The target was a cyclophilin-like domain-containing protein from Bacillota.

Target sequence: MENNMDESMPEESAAIRMTIENIPVRITWEDNESVTALRELARKEPIQIHMSMYGGFEQVGPIGTSLPRDDAETTTSAGDIVLYSGNQLVVFYGSNSWAYTRLGRITDKTKEDLSELLGNGDVTITIQTD

Starting minibinder sequence: SNMTLEEKHERYKELFNKLGKGTITEEELDELGELIEILEKEQKEDPEAFEEVTGAPPYIIENAKKRYEAMKKALQ

Predicted structure:
């Protein structure tokens, strides 16, 4: 009961940052084991992911390793960031329903902004810590 | 056909991008429909090999089929 109460420190390496091509985005990250593992991976070195665009709804790309997963049936919307099959990053500019693990959500872009960023061909996404 | 699975998948991605941008021609739309059918069949025959070669999550082809049919109706 007690060790969960001493998260007295703010998340010391907590700022995971994502850049789509050369555009930084602001994300509210989930508080789960998958995001914890992603943060640790990115802390060691920046993660660069060459994504595949599937017209109308998502970009998908391999993280390069498997992360812990806790998949649930999820209906996504523009801005959602999920983990597929433990090993692929998925960033939405549309919608899908499938078993995913949620990672976070982009909060500083409109749906139209996301379509412009993610709907004009494959992008490279960089994930790093501060 | 004499295209590999990887080549069919890359062509499908190219055509689907044009569909999303609204630059697809009628001939390309027909080609996309044929590719979706071929890829669906190949995926059903060996789903593990399909995902290994293409990197595509299994729902991609089914979602492509649904979206293609919706767009084709909208063009009528």
């Amino acid at each position: 009961m007690e060790n969960n109460m001493d998260e007295s420190m703010p998340e010391e390496s907590a700022a995971i940052r994502m850049t789509i091509e050369n555009i930084p985005v602001r994300i509210t990250w989930e508080d789960n084991e998958s995001v914890t593992a992603l943060r640790e991976l990115a802390r060691k070195e920046p993660i660069q992911i060459h994504m595949s665009m599937y017209g109308g709804f998502e970009q998908v790309g391999p993280i390069g390793t498997s992360l812990p997963r806790d998949d649930a049936e999820t209906t996504t919307s523009a801005g959602d960031i999920v983990l597929y099959s433990g090993n692929q990053l998925v960033v939405f500019y549309g919608s899908n329903s499938w078993a995913y693990t949620r990672l976070g959500r982009i909060t500083d872009k409109t749906k139209e902004d996301l379509s412009e960023l993610l709907g004009n061909g494959d992008v490279t996404i960089t994930i790093q810590t501060d | 056909s004499n295209m590999t699975l990887e080549e069919k998948h890359e062509r499908y991605k190219e055509l689907f991008n044009k569909l999303g941008k609204g630059t697809i021609t009628e001939e390309e739309l027909d080609e996309l429909g044929e590719l979706i059918e071929i890829l669906e069949k190949e995926q059903k025959e060996d789903p593990e090999a399909f995902e290994e070669v293409t990197g595509a999550p299994p729902y991609i082809i089914e979602n492509a089929k649904k979206r293609y049919e919706a767009m084709k109706k909208a063009l009528q």

All structures and binding outcomes described here are computational predictions, and none was measured experimentally.

## Design 1: R67Y

R67Y, in helix 4 of the binder, improved the modelled interface over the starting design and was carried forward. The arginine had rested against target G55, whereas the tyrosine lay against G56, and binder F16 gained a contact with target M53. Glycines leave the backbone exposed, and a flat ring may have covered it better than a flexible, charged side chain.

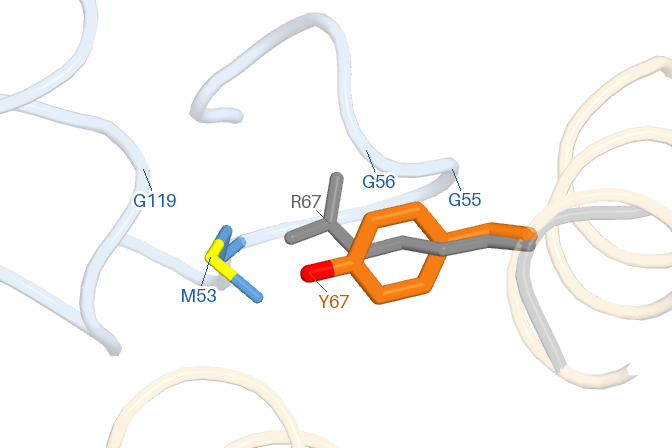
R67Y near target M53, G55 and G56, with the old binder laid onto the new pose (old side chain gray, new one orange, target residues blue). Only one of the repeated predictions is pictured each time, with dashes for its possible hydrogen bonds; the discussion ignores those that don't recur across predictions.

## Design 2: F16G and G20E

With F16G and G20E in helix 1, the binder outperformed design 1 in silico, and both mutations were kept. Position 16 lost its packing against target M53 and G55. Position 20, previously at the margin of contact, now hydrogen-bonded to target Y93 and the G56 backbone and leaned on Y93 and G119. These gains may have outweighed the lost ring, although neither mutation was tested alone here.

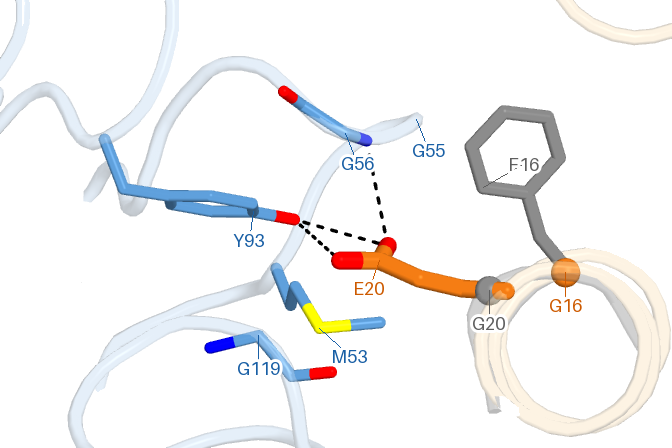
F16G and G20E near target M53, G55, G56 and Y93, with the old binder laid onto the new pose.

## Design 3: Y12F

After Y12F in helix 1, the modelled interface improved, making this the best design so far. Both rings packed against target Y54, so the binder's hydroxyl appeared dispensable. Elsewhere, binder E20 gained packing against target G56, and binder K21 formed hydrogen bonds to target N120 and the G119 backbone.

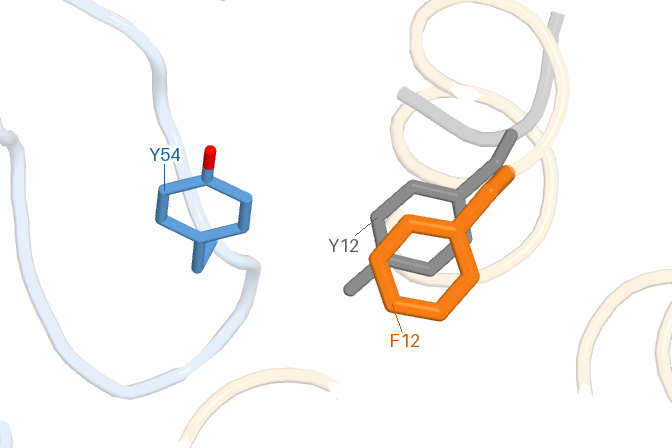
Y12F beside target Y54.

## Design 4: H9I, F12D and P57K

H9I and F12D in helix 1, combined with P57K in helix 4, greatly underperformed design 3 in silico and were discarded. No reliable binding pose emerged. Binder H9 and F12 had both touched target Y54, with H9 adding a hydrogen bond, while P57 had rested on target V60 and Y84. Placing charges against these largely nonpolar surfaces was plausibly costly.

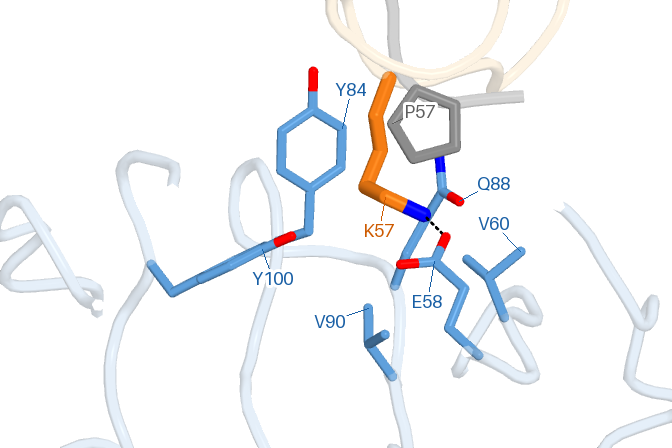
P57K with target V60, Y84 and nearby residues.

## Design 5: K13L and E20D

When K13L and E20D were introduced into helix 1, the modelled interface deteriorated sharply, and neither was kept. Leucine preserved packing against target S52 and Y54 but could not replace the lysine's hydrogen bond to S52 or its salt bridge with D122. The shorter aspartate reached target G55 but not G56, and binder K21 lost its hydrogen bonds. Any of these losses could have contributed.

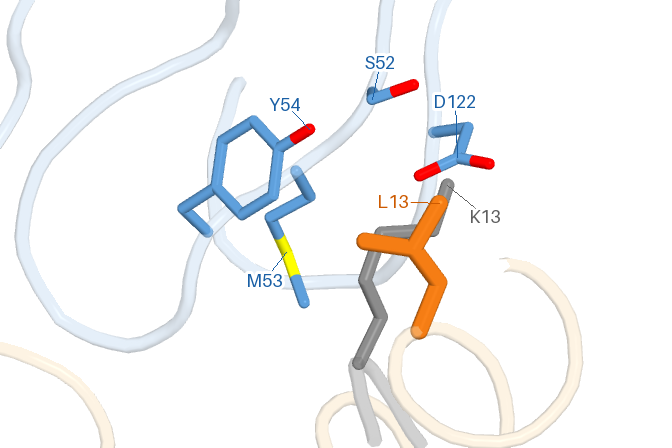
K13L among target S52, M53, Y54 and D122.

## Design 6: E20I and E51Q

Pairing E20I with E51Q in helix 3 gave a design that underperformed design 3 by a wide margin in silico. Isoleucine only grazed target G55 and G56, where glutamate had packed. Binder E51 had packed against and hydrogen-bonded to target Y84, which glutamine scarcely reached. A new contact between binder Y59 and target F57 evidently did not compensate.

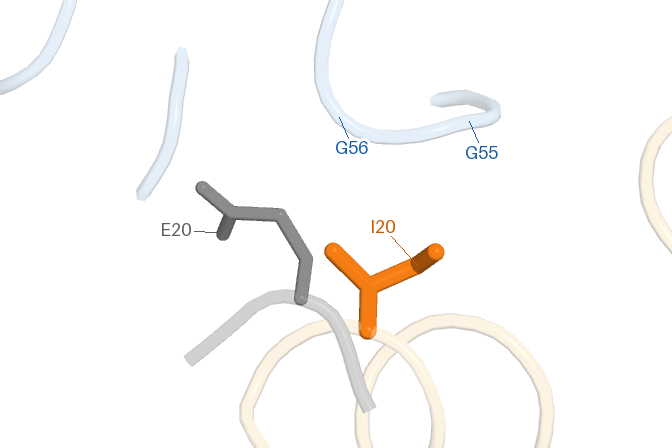
E20I beside target G55 and G56.

## Design 7: E51D

E51D alone caused a large deterioration of the modelled interface and was rejected. Aspartate kept the charge but lost the hydrogen bond and packing with target Y84, although binder A56 gained a contact with target Y54. Since aspartate is one methylene shorter, reach probably mattered here.

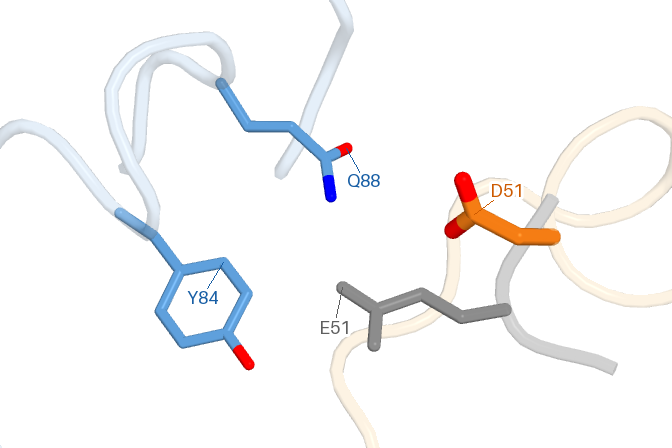
E51D near target Y84 and Q88.

## Design 8: E20G

The reversion E20G underperformed in silico, leaving design 3 as the best design so far. Packing against target G55 and G56 vanished, as did the hydrogen bond from binder K21 to the target G119 backbone. With glycine at both binder positions 16 and 20, helix 1 probably left the target's glycine loop poorly covered.

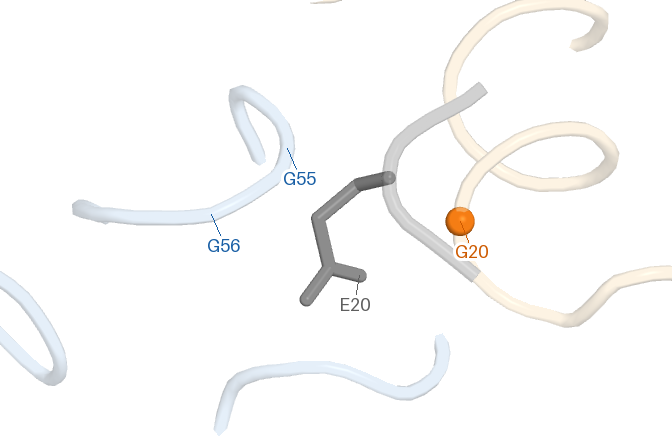
E20G beside target G55 and G56.

## Design 9: Y59L and N63F

With Y59L and N63F in helix 4, the modelled interface deteriorated severely, and the pair was dropped. The binder could not be placed with confidence. Its Y59 had hydrogen-bonded to target E58 and Y100 while packing against them, N96 and W98, and its N63 had hydrogen-bonded to target N96. Neither nonpolar replacement could supply those bonds, which may explain the result.

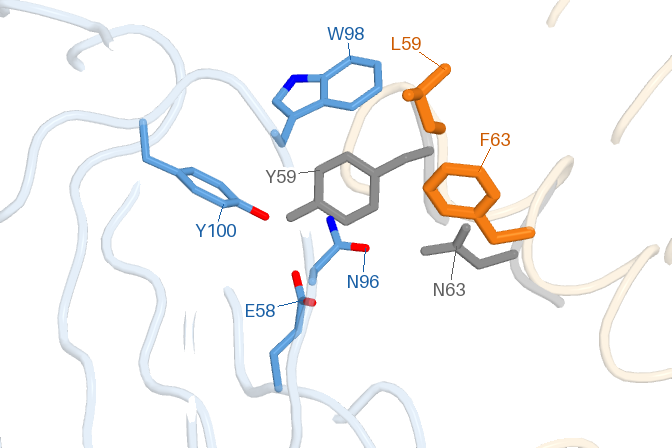
Y59L and N63F, laid onto the earlier pose, with target E58, N96, W98 and Y100.

## Design 10: E20M and Y59L

The combination of E20M and Y59L strongly underperformed design 3 in silico and gave no dependable pose. Leucine lacks the ring and hydroxyl with which binder Y59 had engaged target E58, W98 and Y100. Its presence in design 9 as well made it a likely cause, but an effect of the methionine could not be excluded.

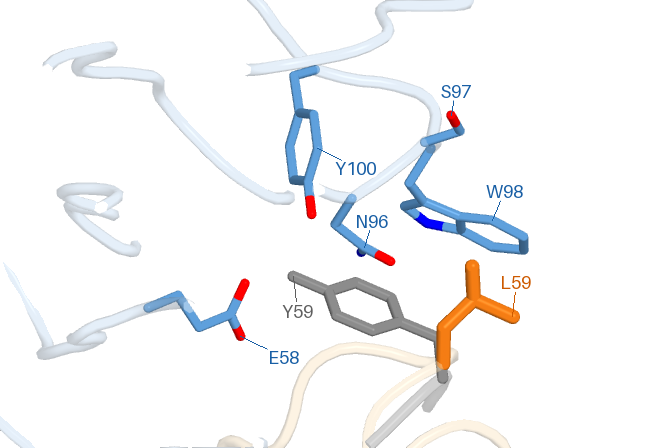
Y59L among target E58, N96, W98 and Y100.

## Design 11: K13W and E51D

K13W together with E51D led to a steep deterioration of the modelled interface, and neither was retained. The binding pose was uncertain. Tryptophan could not reproduce the lysine's salt bridge with target D122, but E51D had been very damaging by itself, so the tryptophan's own effect remained unknown.

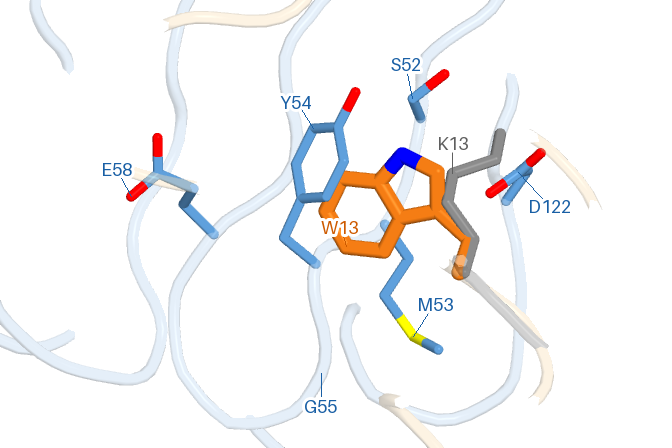
K13W, laid onto the earlier pose, near target S52, Y54 and D122.

## Design 12: Y59I and I60V

Adjacent helix 4 mutations, Y59I and I60V, heavily underperformed design 3 in silico. No trustworthy pose was obtained. The first removed the hydroxyl that had bonded to target E58 and Y100, and the second shortened a side chain resting on target Y54. The result again suggested that an aliphatic residue was a poor substitute for binder Y59.

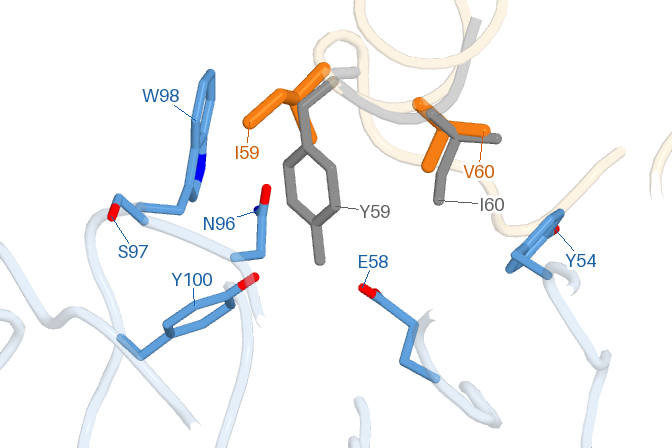
Y59I and I60V, laid onto the earlier pose, with target Y54, E58, W98 and Y100.

## Design 13: K21E, Y59I and N63E

On introduction of K21E, Y59I and N63E, the modelled interface deteriorated greatly, and design 3 remained the best design so far. The prediction settled on no clear pose. All three original residues had made hydrogen bonds: K21 to target G119 and N120, Y59 to target E58 and Y100, and N63 to target N96. Glutamate at position 63 may also have been repelled by target E58.

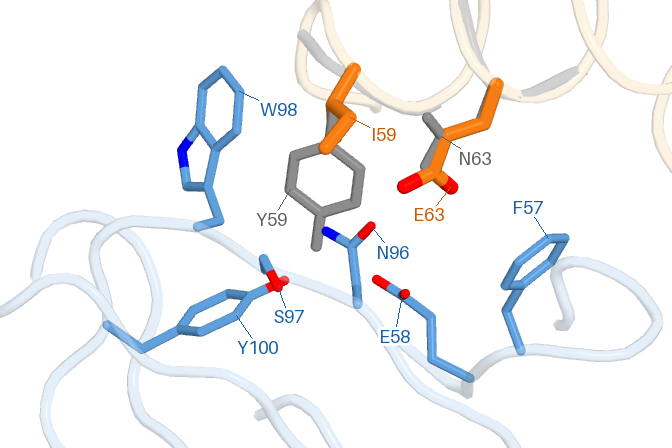
Y59I and N63E, laid onto the earlier pose, with target E58, N96, W98 and Y100.

## Design 14: G16F and K41E

G16F in helix 1 and K41E in helix 2 together outperformed design 3 in silico and were carried forward. The restored phenylalanine lay against target G55 and F57, where glycine had made no lasting contact. Position 41 had no stable target contact before or after. Added aromatic packing was thus the more apparent explanation, although the charge reversal could have acted indirectly.

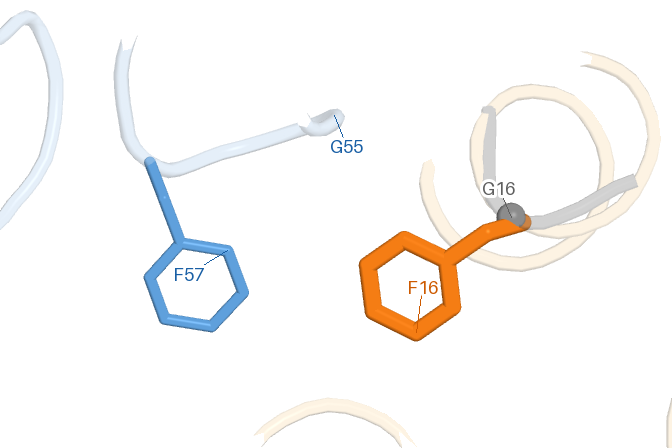
G16F beside target G55 and F57.

## Design 15: E20G, P57F and K66R

E20G was combined with P57F and K66R in helix 4, and the modelled interface improved, giving a new best design so far. The pose shifted. Binder G20 only brushed target G55 and G56, and binder F57 lost the proline's contacts with target V60 and Y84. However, R66 hydrogen-bonded to target N96, whereas the lysine had lacked a stable partner.

Binder F16 and N17 also gained packing against target Y54, and N17 bonded to the target M53 backbone, while binder K21 lost its hydrogen bonds. The gain could not be assigned to one mutation. E20G, unfavorable in design 8, may have been tolerated because F16 now covered the glycine loop.

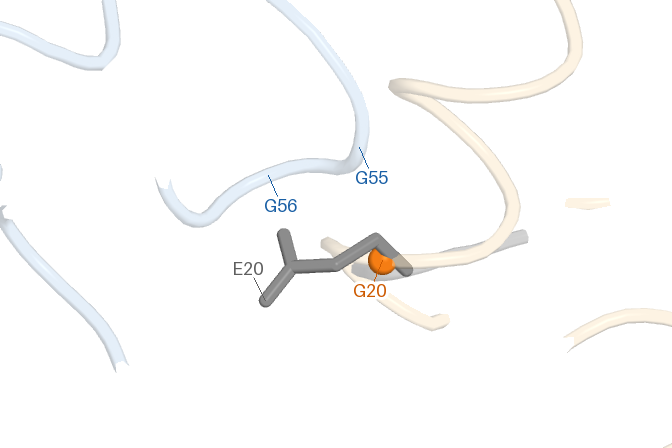
E20G near target G55 and G56, with the old binder laid onto the new pose.

## Design 16: N17Q and N63Q

Lengthening two amides, through N17Q in helix 1 and N63Q in helix 4, produced a design that underperformed design 15 in silico. Binder N17 had hydrogen-bonded to the backbone of target M53, G55 and G56, but glutamine kept only the G56 bond. Binder Q63 exchanged the bond to target N96 for one to E58 and packing against target F57 and W98. Binder R66 likewise left N96 for W98. The shorter amides apparently fitted this polar network better.

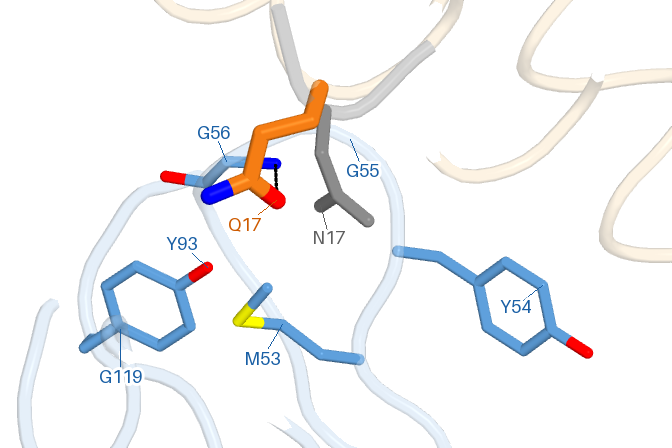
N17Q near target M53, Y54, G55 and G56.

## Design 17: N17I and I60V

N17I with I60V left the modelled interface essentially unchanged, and design 15 was retained. Isoleucine gave up the backbone hydrogen bonds but still packed against target M53 and Y54, and valine maintained contact with Y54. Binder Y59 gained a hydrogen bond to target N96. The bonds from position 17 therefore seemed replaceable, and the tolerance of I60V here pointed to Y59I as the main liability in design 12.

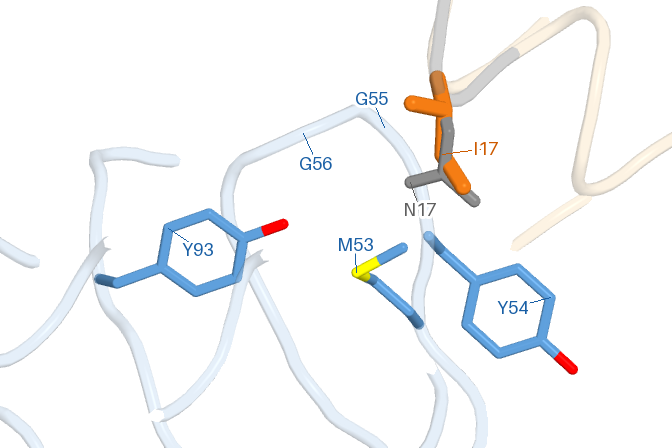
N17I near target M53, Y54, G55 and G56.

## Design 18: E41K and N63D

Following E41K and N63D, the modelled interface deteriorated sharply, and both were rejected. Position 41 still had no stable target contact. Binder D63 kept the hydrogen bond to target N96 but brought a negative charge close to target E58, and binder Y59 lost its packing against E58 and its bond to target Y100. Repulsion that unsettled Y59 was a plausible cause, though N63D was not tested alone.

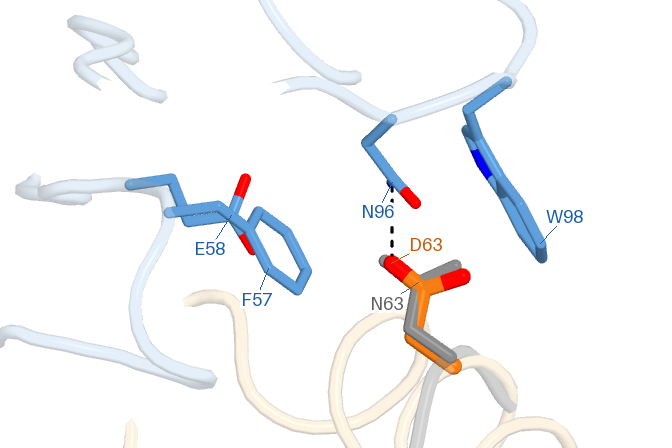
N63D among target F57, E58, N96 and W98.

## Final design and target preferences

Design 15 was the best overall and far outperformed the starting design in silico, with a confidently predicted interface. It carried Y12F, K41E, P57F, K66R and R67Y, while positions 16 and 20 had returned to their original residues.

Final sequence: SNMTLEEKHERFKELFNKLGKGTITEEELDELGELIEILEEEQKEDPEAFEEVTGAFPYIIENAKRYYEAMKKALQ

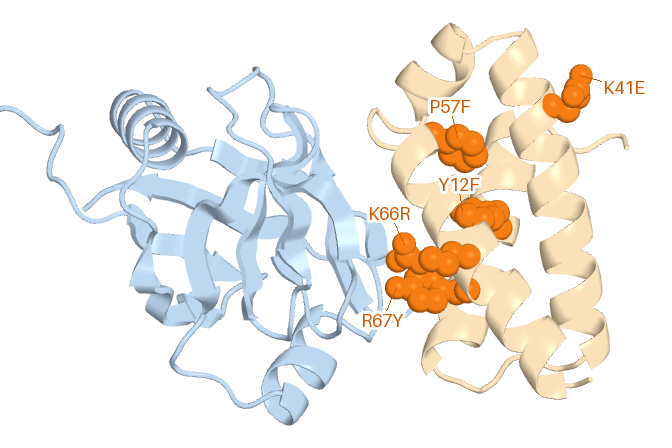
The final complex, with the target pale blue, the binder pale orange and side chains that differ from the start as orange spheres.

The predictions favored a binder that engaged two neighboring patches through helices 1 and 4. At the first, binder H9, F12, F16 and I60 surrounded target Y54 with rings and nonpolar side chains, and K13 supplied a long, positive side chain for target S52 and D122. Position 17 accepted asparagine or isoleucine, both of which packed against target M53 and Y54. The target's G55–G56 loop appeared to need cover from a side chain such as binder F16 or E20.

At the second patch, the predictions favored tyrosine at binder position 59, with its ring against target W98 and its hydroxyl bonded to E58 and Y100. A short, neutral amide at position 63 bonded to target N96, as did binder R66 and Y67, the latter also resting on target F57. Before the pose shifted, full-length glutamate at binder position 51 was preferred for reaching target Y84.

The predictions disfavored designs with aliphatic residues at binder position 59, acidic residues at position 63, a shortened E51, no positive charge at position 13, or glycine at both 16 and 20. Most of these warnings came from combined mutations and were less certain for any single residue.